Mutational analysis of an antibody Fv designed against S-adenosylmethionine decarboxylase

The target was the S-adenosylmethionine decarboxylase proenzyme from the TACK group of archaea, the precursor of an enzyme of polyamine synthesis.

Target sequence: MRREKGIHILLDLEGIEEKILDDSLYLNNLIDKVVKESGLKSFGTLYHKFVPQGFTSVTLLSASHISIHTWPEYGYIAADIFACEEPEKAVKAADILIRELKPKKVKKIIRRRGYIFTGYIVADRDGVSHRED

Starting Fv: VH: EVQLQESGPSLVKPSQTLSLTCSVTGDSIDDHLWSWIRKFPGNKLEYMGYILPEDYTYYHPSLKSRISITRDTSKNQYYLQLNSVTTEDTATYYCARDYYDYWGQGTSVTVSS VL: DIVLTQSPATLSVTPGDSVSLSCRASQSISSSLHWYQQKSHESPRLLIKYADQSVSGIPSRFSGSGSGTDFTLSINSVETEDFGMYFCQQSDDYPRTFGGGTKLEIK

Here is the predicted structure of the unmutated complex.
């Protein structure tokens, strides 16, 4: 049983021009650019444009995801990049996103995700569960 | 306010292992990307590598066979080990957060007999 | 590896002059180019990120421009505290690399 570790990059970006945070064509093209230039592989993007304004999207990657959520009225975007296998590509994806959005303020947090129990929890025939360490 | 400080020996003999410590205050090393950078005589800078949460590491390809970056979250410290040093490893060594915004003051290391 | 070539190697100026420092990349790095200042006995300080983006706490006399392979750091009206070394650094591809530096010194 291989153990998988995840790195989750959380971005809070402020001071971004309101118009670009409500521009679904620009934001979709930006996500495509981020995926291509970072070397991540995308299976597709689901997105939603809010009325009167705002944009949300999730892009499924081969071993992870990217999501963004915009609040144009506050010049703010929340983004997350979850990577399971190639953390340097996720770091690059975050850097590209920051580069293109040109925020005045950046909060970037990298968290360890998926504390991996040794092995996995199994139940025997009597329904008693145990953790393999 | 985030502060980083390098510590370790100022003199190491050839073929030995260079070991440095970066002590971090004002932030948790379990949250960010933490790097080592060195400056050679003549003002040449080299990005040596970084460590992420989950102990994922990236190393410069030329150093990969002899570098190790590790951490101890209980002490809020991360470490550089560079094996089999030569005089060409003489440099000022810096630790840095996210390689963009916070640097340590640097520690000078001479590799000499 | 992406090579960054900085020119000139040394630039001698009088306080009050405006100057431009050049950094040229061996291949396109888009806008993933950052500028650092290092004064004597100090650690490097980030001046400009992503070619032209301002950094909090850095005087407005520092500005950057460029994209692709050619990048410029401009200092409008150099002050006496500005003398020291200036480095560019790219983050477009691994390994991340630095330029050789430009020394800004008093004439």
């Amino acid at each position: 049983m291989r153990r998988e570790k995840g790195i989750h990059i959380l971005l809070d970006l402020e001071g971004i021009e309101e118009k670009i945070l409500d521009d679904s064509l620009y934001l979709n093209n930006l996500i495509d650019k981020v995926v291509k230039e970072s070397g991540l592989k995308s299976f597709g993007t689901l997105y939603h444009k809010f009325v009167p304004q705002g944009f949300t999207s999730v892009t499924l990657l081969s071993a992870s995801h990217i999501s963004i959520h915009t609040w144009p009225e506050y010049g703010y975007i929340a983004a997350d990049i979850f990577a399971c296998e190639e953390p340097e590509k996720a770091v690059k994806a975050a850097d590209i996103l920051i580069r293109e959005l040109k925020p005045k303020k950046v909060k970037k947090i990298i968290r360890r995700r998926g504390y991996i129990f040794t092995g996995y929890i199994v139940a025997d025939r009597d329904g008693v569960s145990h953790r393999e360490d | 306010e985030v502060q980083l400080q390098e510590s370790g020996p100022s003199l190491v003999k050839p073929s030995q292992t260079l070991s440095l410590t970066c002590s971090v205050t004002g932030d948790s090393i379990d949250d960010h990307l933490w790097s080592w950078i060195r400056k050679f005589p003549g003002n040449k800078l080299e990005y040596m590598g970084y460590i992420l949460p989950e102990d994922y590491t990236y190393y410069h390809p030329s150093l990969k066979s002899r570098i190790s970056i590790t951490r101890d979250t209980s002490k809020n410290q991360y470490y550089l080990q560079l094996n089999s040093v030569t005089t060409e490893d003489t440099a000022t060594y810096y630790c840095a957060r996210d390689y963009y915004d916070y640097w340590g003051q640097g520690t000078s290391v001479t590799v000499s007999s | 590896d992406i090579v960054l070539t900085q020119s000139p190697a040394t630039l001698s100026v009088t306080p009050g002059d405006s100057v431009s420092l050049s950094c040229r990349a061996s291949q396109s790095i888009s806008s993933s180019l950052h500028w650092y200042q290092q004064k004597s006995h100090e650690s490097p300080r980030l001046l400009i990120k992503y070619a032209d983006q301002s950094v909090s706490g850095i005087p407005s006399r520092f500005s950057g421009s460029g994209s692709g392979t050619d990048f410029t750091l401009s200092i409008n009206s150099v002050e006496t505290e500005d003398f020291g070394m200036y480095f560019c650094q790219q983050s477009d591809d691994y390994p991340r690399t630095f330029g050789g530096g430009t020394k800004l010194e008093i004439k």

The site comprised a helix bearing Glu88, Val91, Asp95, Ile98 and Arg99, the following loop with Lys102, a basic and aliphatic strand from Lys108 to Arg112, and the segment from Lys5 to Ile7. Binder residues are marked HC (heavy chain) or LC (light chain), unmarked residues belong to the target, and numbering is sequential along each chain. All structures were modelled, and every verdict on binding came from a computed assessment of the interface rather than a measurement.

1. The first mutant had asparagine in place of HC Asp98, which grazed Lys108, and tryptophan in place of LC Tyr50, which lay against Ile98 and Arg99 and hydrogen-bonded to the Asp95 backbone. It scored far below the starting Fv, which remained the parent sequence. No reliable complex was predicted. The larger ring may have fitted the helix poorly, although the two mutations were not separated.

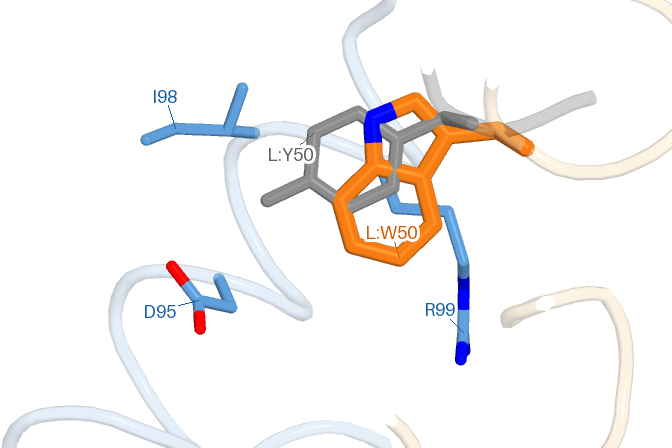
Tryptophan (orange) in place of LC Tyr50 (gray), with target residues Asp95, Ile98 and Arg99 (blue). The close-ups each come from a single predicted structure, whose polar contacts are dashed; only those that persist from model to model count as bonds in the text.

2. Glutamine was introduced in place of HC Asp31, the salt-bridge partner of Arg111, with glutamate in place of HC Asp98 near Lys108. The pair was computed to be highly unfavorable and was discarded. The Fv could not be placed with confidence, so loss of the charge facing Arg111 was only a possible cause.

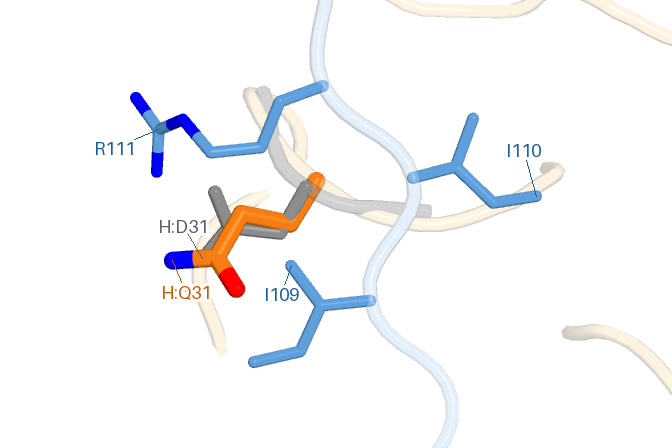
Glutamine in place of HC Asp31, with Ile109, Ile110 and Arg111.

3. Glutamate in place of HC Asp31 and threonine in place of LC Arg96 altered the residues salt-bridged to Arg111 and Asp95, respectively. This mutant scored about level with the parent sequence and was not kept. HC Glu31 rested on Ile109, LC Thr96 made no lasting contact, and both bridges disappeared, as did that between HC Glu54 and Arg112. A new hydrogen bond from HC Tyr56 to Glu88 hardly explained such tolerance.

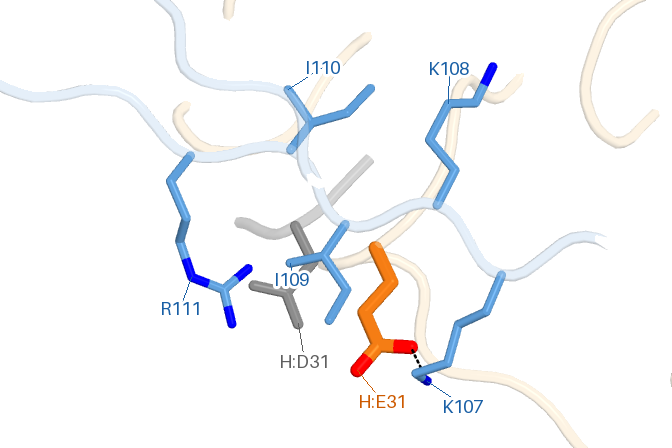
Glutamate in place of HC Asp31, with the target segment from Lys107 to Arg111.

4. Leucine in place of HC Asp31, opposite Arg111, was combined with valine in place of HC Pro53, which touched Ile110 and Arg112. The combination scored below the parent sequence and was dropped. It yielded no dependable structure, but a hydrocarbon side chain could not have maintained the salt bridge to Arg111.

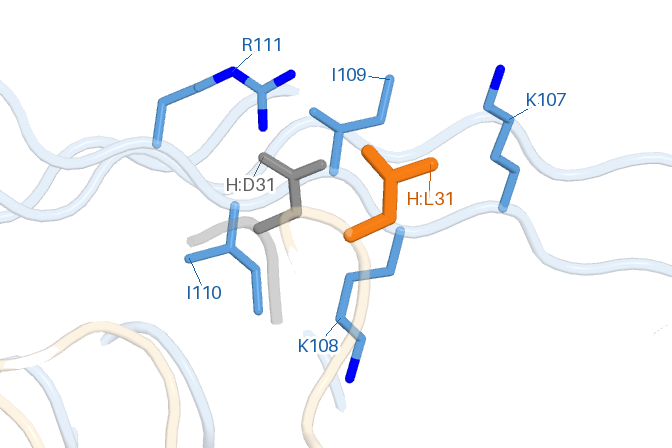
Leucine in place of HC Asp31, with the target segment from Lys107 to Arg111.

5. This mutant carried asparagine in place of HC His32, which hydrogen-bonded to the Lys108 backbone, and glycine in place of LC Ser31, which leaned on Arg99. It was computed to be favorable and became the parent sequence. HC Asn32 bonded to the Ile110 backbone through both its main chain and its side chain, while LC Gly31 only brushed Arg99 and LC Tyr50 lost its bond to the Asp95 backbone. Closer pairing with the strand, to which an amide is well suited, plausibly outweighed these losses, though neither mutation was tested alone.

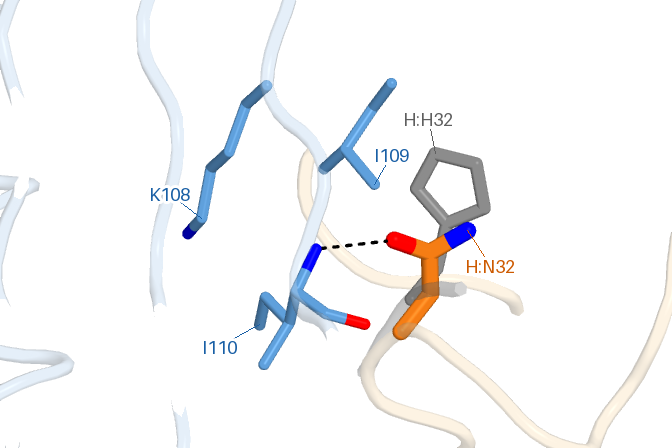
Asparagine in place of HC His32, with Lys108, Ile109 and Ile110.

6. Glycine was put in place of HC Asp55, which had no persistent target contact, and serine in place of LC Asp52, which formed a salt bridge with Lys102. Scoring far below the parent sequence, the mutant was rejected. No trustworthy binding mode emerged. Either the missing charge at Lys102 or a more flexible CDR-H2 could have been responsible.

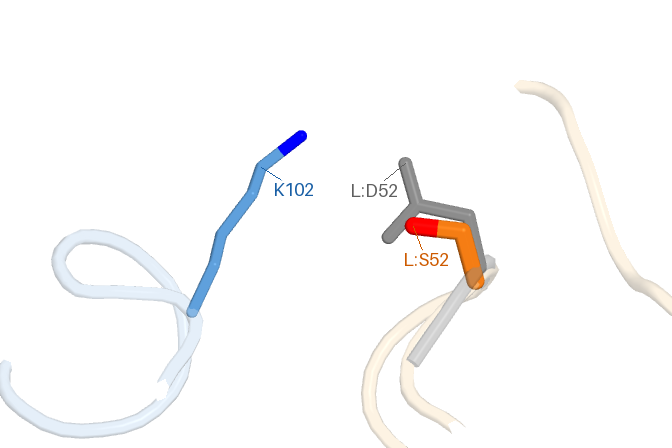
Serine in place of LC Asp52, overlaid on the earlier design's pose, with Lys102.

7. Tryptophan in place of HC Leu33, which contacted Val91, accompanied serine in place of HC Tyr58, which lay against Glu88. The computed effect was about neutral, and the parent sequence stood. The indole reached Val91, Lys108 and Ile110, and HC Ser58 hydrogen-bonded to Glu88. These gains were perhaps offset along the strand, where HC Asp31 lost Arg111 and HC Asn32 lost its main-chain bond to Ile110.

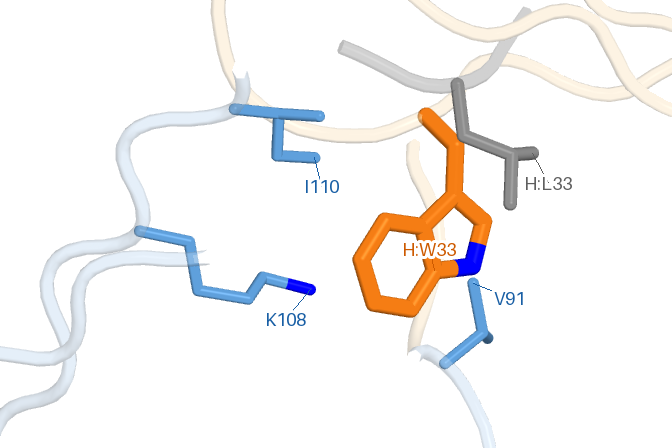
Tryptophan in place of HC Leu33, with Val91, Lys108 and Ile110.

8. The next mutant had aspartate in place of HC Asn32, which bonded to the Ile110 backbone, and proline in place of HC Tyr99, which touched and hydrogen-bonded to Asp95. It scored much like the parent sequence and was set aside. HC Asp32 formed a salt bridge with Lys108, which HC Pro99 scarcely reached. HC Asp31 took over the main-chain bond to Ile110, suggesting that the loop could hold the strand in more than one way.

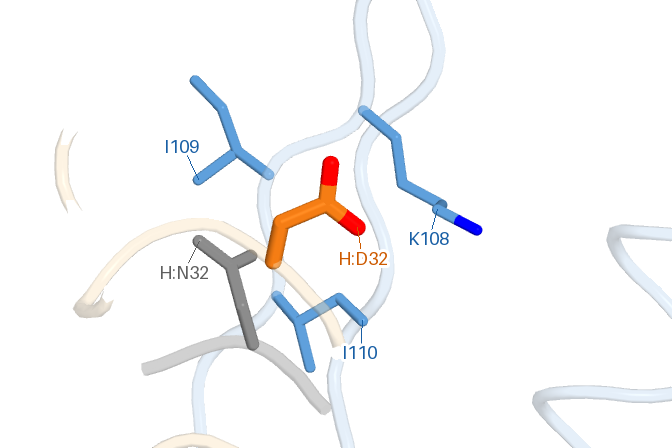
Aspartate in place of HC Asn32, with Lys108, Ile109 and Ile110.

9. Valine in place of HC Pro53, then nestled against Ile110, Arg111 and Arg112, was paired with alanine in place of LC Gly31, at the fringe of Arg99. No appreciable change was computed, and neither was adopted. HC Val53 retained only Arg112, LC Ala31 stayed peripheral, and HC Asn32 lost its bonds to Ile110. Tolerance of valine here pointed to HC Leu31 as the likelier liability in mutant 4, although the backgrounds differed.

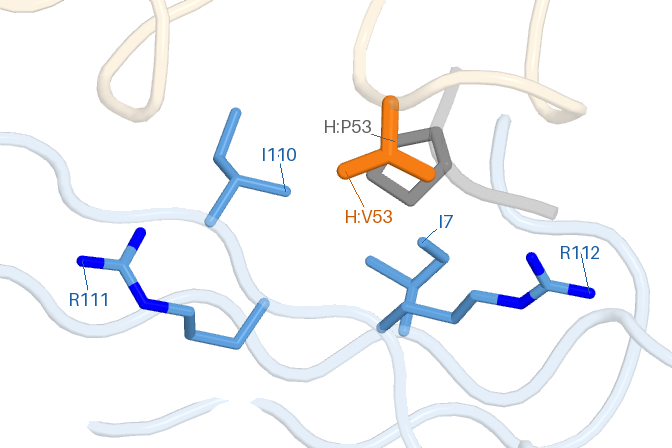
Valine in place of HC Pro53, with Ile7, Ile110, Arg111 and Arg112.

10. Threonine was tried in place of HC Tyr58, beside Glu88, together with alanine in place of LC Gln53, which hydrogen-bonded to the Arg99 backbone and rested on Lys102. The mutations were computed to be strongly unfavorable and were abandoned. The modelled complex was too uncertain to interpret. Because a small hydroxyl side chain at HC position 58 had been tolerated in mutant 7, loss of the glutamine seemed the more probable cause.

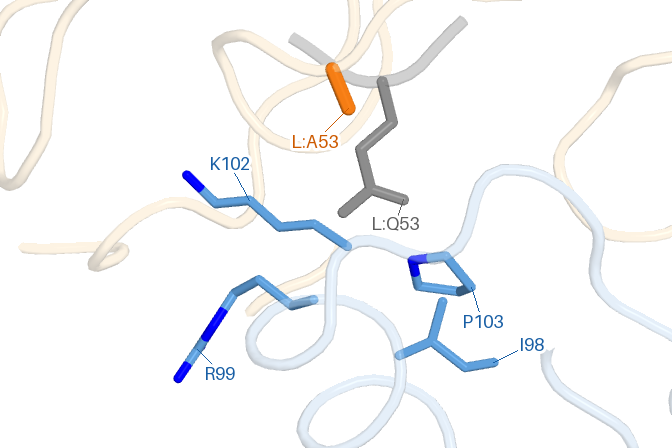
Alanine in place of LC Gln53, with Ile98, Arg99, Lys102 and Pro103.

11. Arginine in place of HC Asn32 and serine in place of HC Leu52 changed residues that met Ile110, by hydrogen bonding and nonpolar contact respectively. This mutant scored far below the parent sequence, which was retained. It had no well-defined orientation on the target. An arginine may have been repelled by the basic strand, and serine would have offered Ile110 little hydrophobic surface.

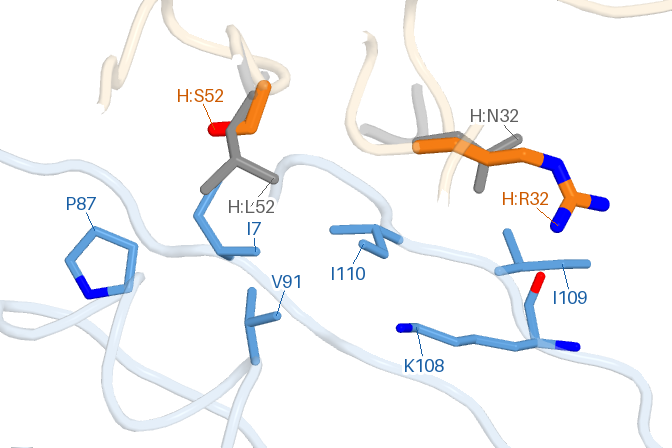
Arginine in place of HC Asn32 and serine in place of HC Leu52, overlaid on the earlier design's pose, with target residues including Val91, Lys108 and Ile110.

12. Glutamate in place of HC Asp31, the partner of Arg111, was now joined by glycine in place of HC Glu54, which touched Lys5 and formed salt bridges with Arg2 and Arg112. The mutant scored above the parent sequence and replaced it. HC Glu31 kept the bridge to Arg111, lay along Ile109 and made a main-chain bond to Ile110, whereas HC Asn32 released Ile110 and HC Gly54 merely skimmed Arg112. The longer acid may have suited the strand, but it had brought no net gain in mutant 3, so the glycine or the background may also have mattered.

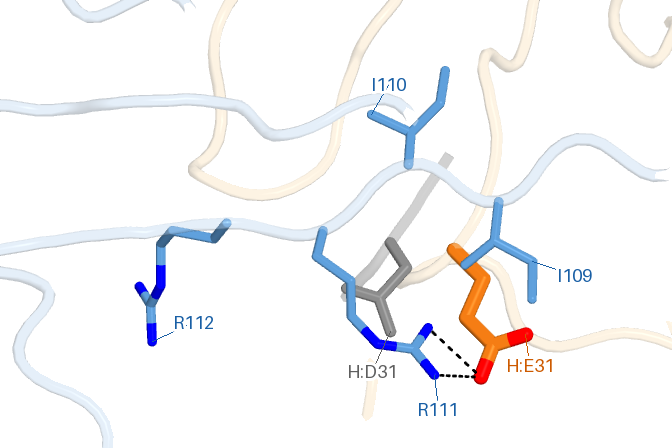
Glutamate in place of HC Asp31, with the target segment from Ile109 to Arg112.

13. Tyrosine was set in place of HC Asp98, which was salt-bridged to Lys108 but close to the like-charged Asp95, and valine in place of HC Tyr99, which contacted Ile98 and hydrogen-bonded to Lys108. The result was computed to be unfavorable, leaving the parent sequence unchanged. HC Tyr98 touched Val91 and hydrogen-bonded to Asp95, while HC Val99 hardly met Lys108. Losing the salt bridge, along with contacts from HC Tyr58 and LC Tyr94 to Glu88, probably cost more than the new ring supplied.

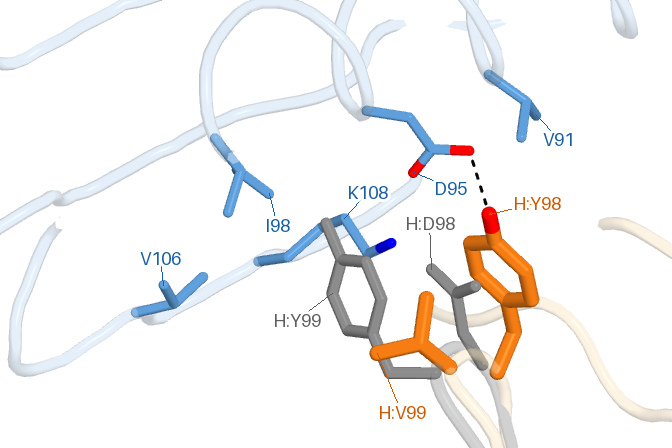
Tyrosine in place of HC Asp98 and valine in place of HC Tyr99, with Val91, Asp95, Ile98, Val106 and Lys108.

14. Leucine in place of HC Tyr99, which engaged Ile98 and Lys108, was combined with tyrosine in place of LC Arg96, the salt-bridge partner of Asp95. The mutant scored above the parent sequence and was carried forward. HC Leu99 had no stable target contact, LC Tyr96 only grazed Val91 and Asp95, and LC Tyr50 regained contact with Asp95. The contacts did not readily explain the gain.

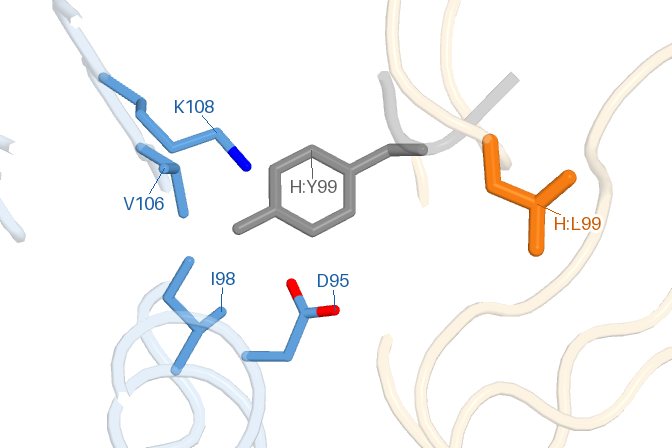
Leucine in place of HC Tyr99, with Asp95, Ile98, Val106 and Lys108.

Mutant 14 was the best design overall and scored far above the starting Fv, with a moderately confident predicted interface. It differed from the start by HC Glu31, HC Asn32, HC Gly54, HC Leu99, LC Gly31 and LC Tyr96.

Final Fv: VH: EVQLQESGPSLVKPSQTLSLTCSVTGDSIDENLWSWIRKFPGNKLEYMGYILPGDYTYYHPSLKSRISITRDTSKNQYYLQLNSVTTEDTATYYCARDLYDYWGQGTSVTVSS VL: DIVLTQSPATLSVTPGDSVSLSCRASQSISGSLHWYQQKSHESPRLLIKYADQSVSGIPSRFSGSGSGTDFTLSINSVETEDFGMYFCQQSDDYPYTFGGGTKLEIK

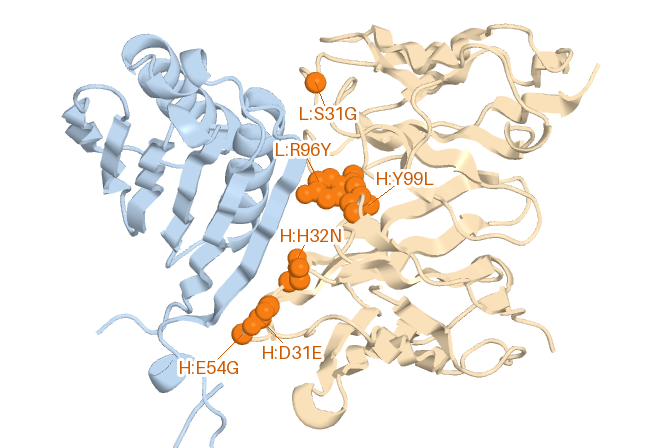
The final complex, with the target in pale blue, the binder in pale orange and side chains that differ from the start as orange spheres.

Because mutations came in pairs, preferences at single positions remained inferences. The predictions favored acids facing the site's basic residues: HC Glu31 at Arg111, HC Asp98 at Lys108 and LC Asp52 at Lys102. They also favored main-chain pairing of CDR-H1 with Ile110, and nonpolar cover for Val91 and Ile110 from HC Leu33, HC Leu52 and HC Pro53. Side chains able to both pack and hydrogen-bond completed the interface, with LC Tyr50 and LC Gln53 around Arg99, LC Tyr94 at Glu88 and HC Tyr56 along Lys5 to Ile7. Not every salt bridge was needed, since those of HC Glu54 and LC Arg96 were lost in favorable mutants. The predictions argued against combinations that removed the acid at HC position 31, HC position 98 or LC position 52, enlarged LC Tyr50, shortened LC Gln53, or brought an arginine to the basic strand while removing its hydrophobic cover.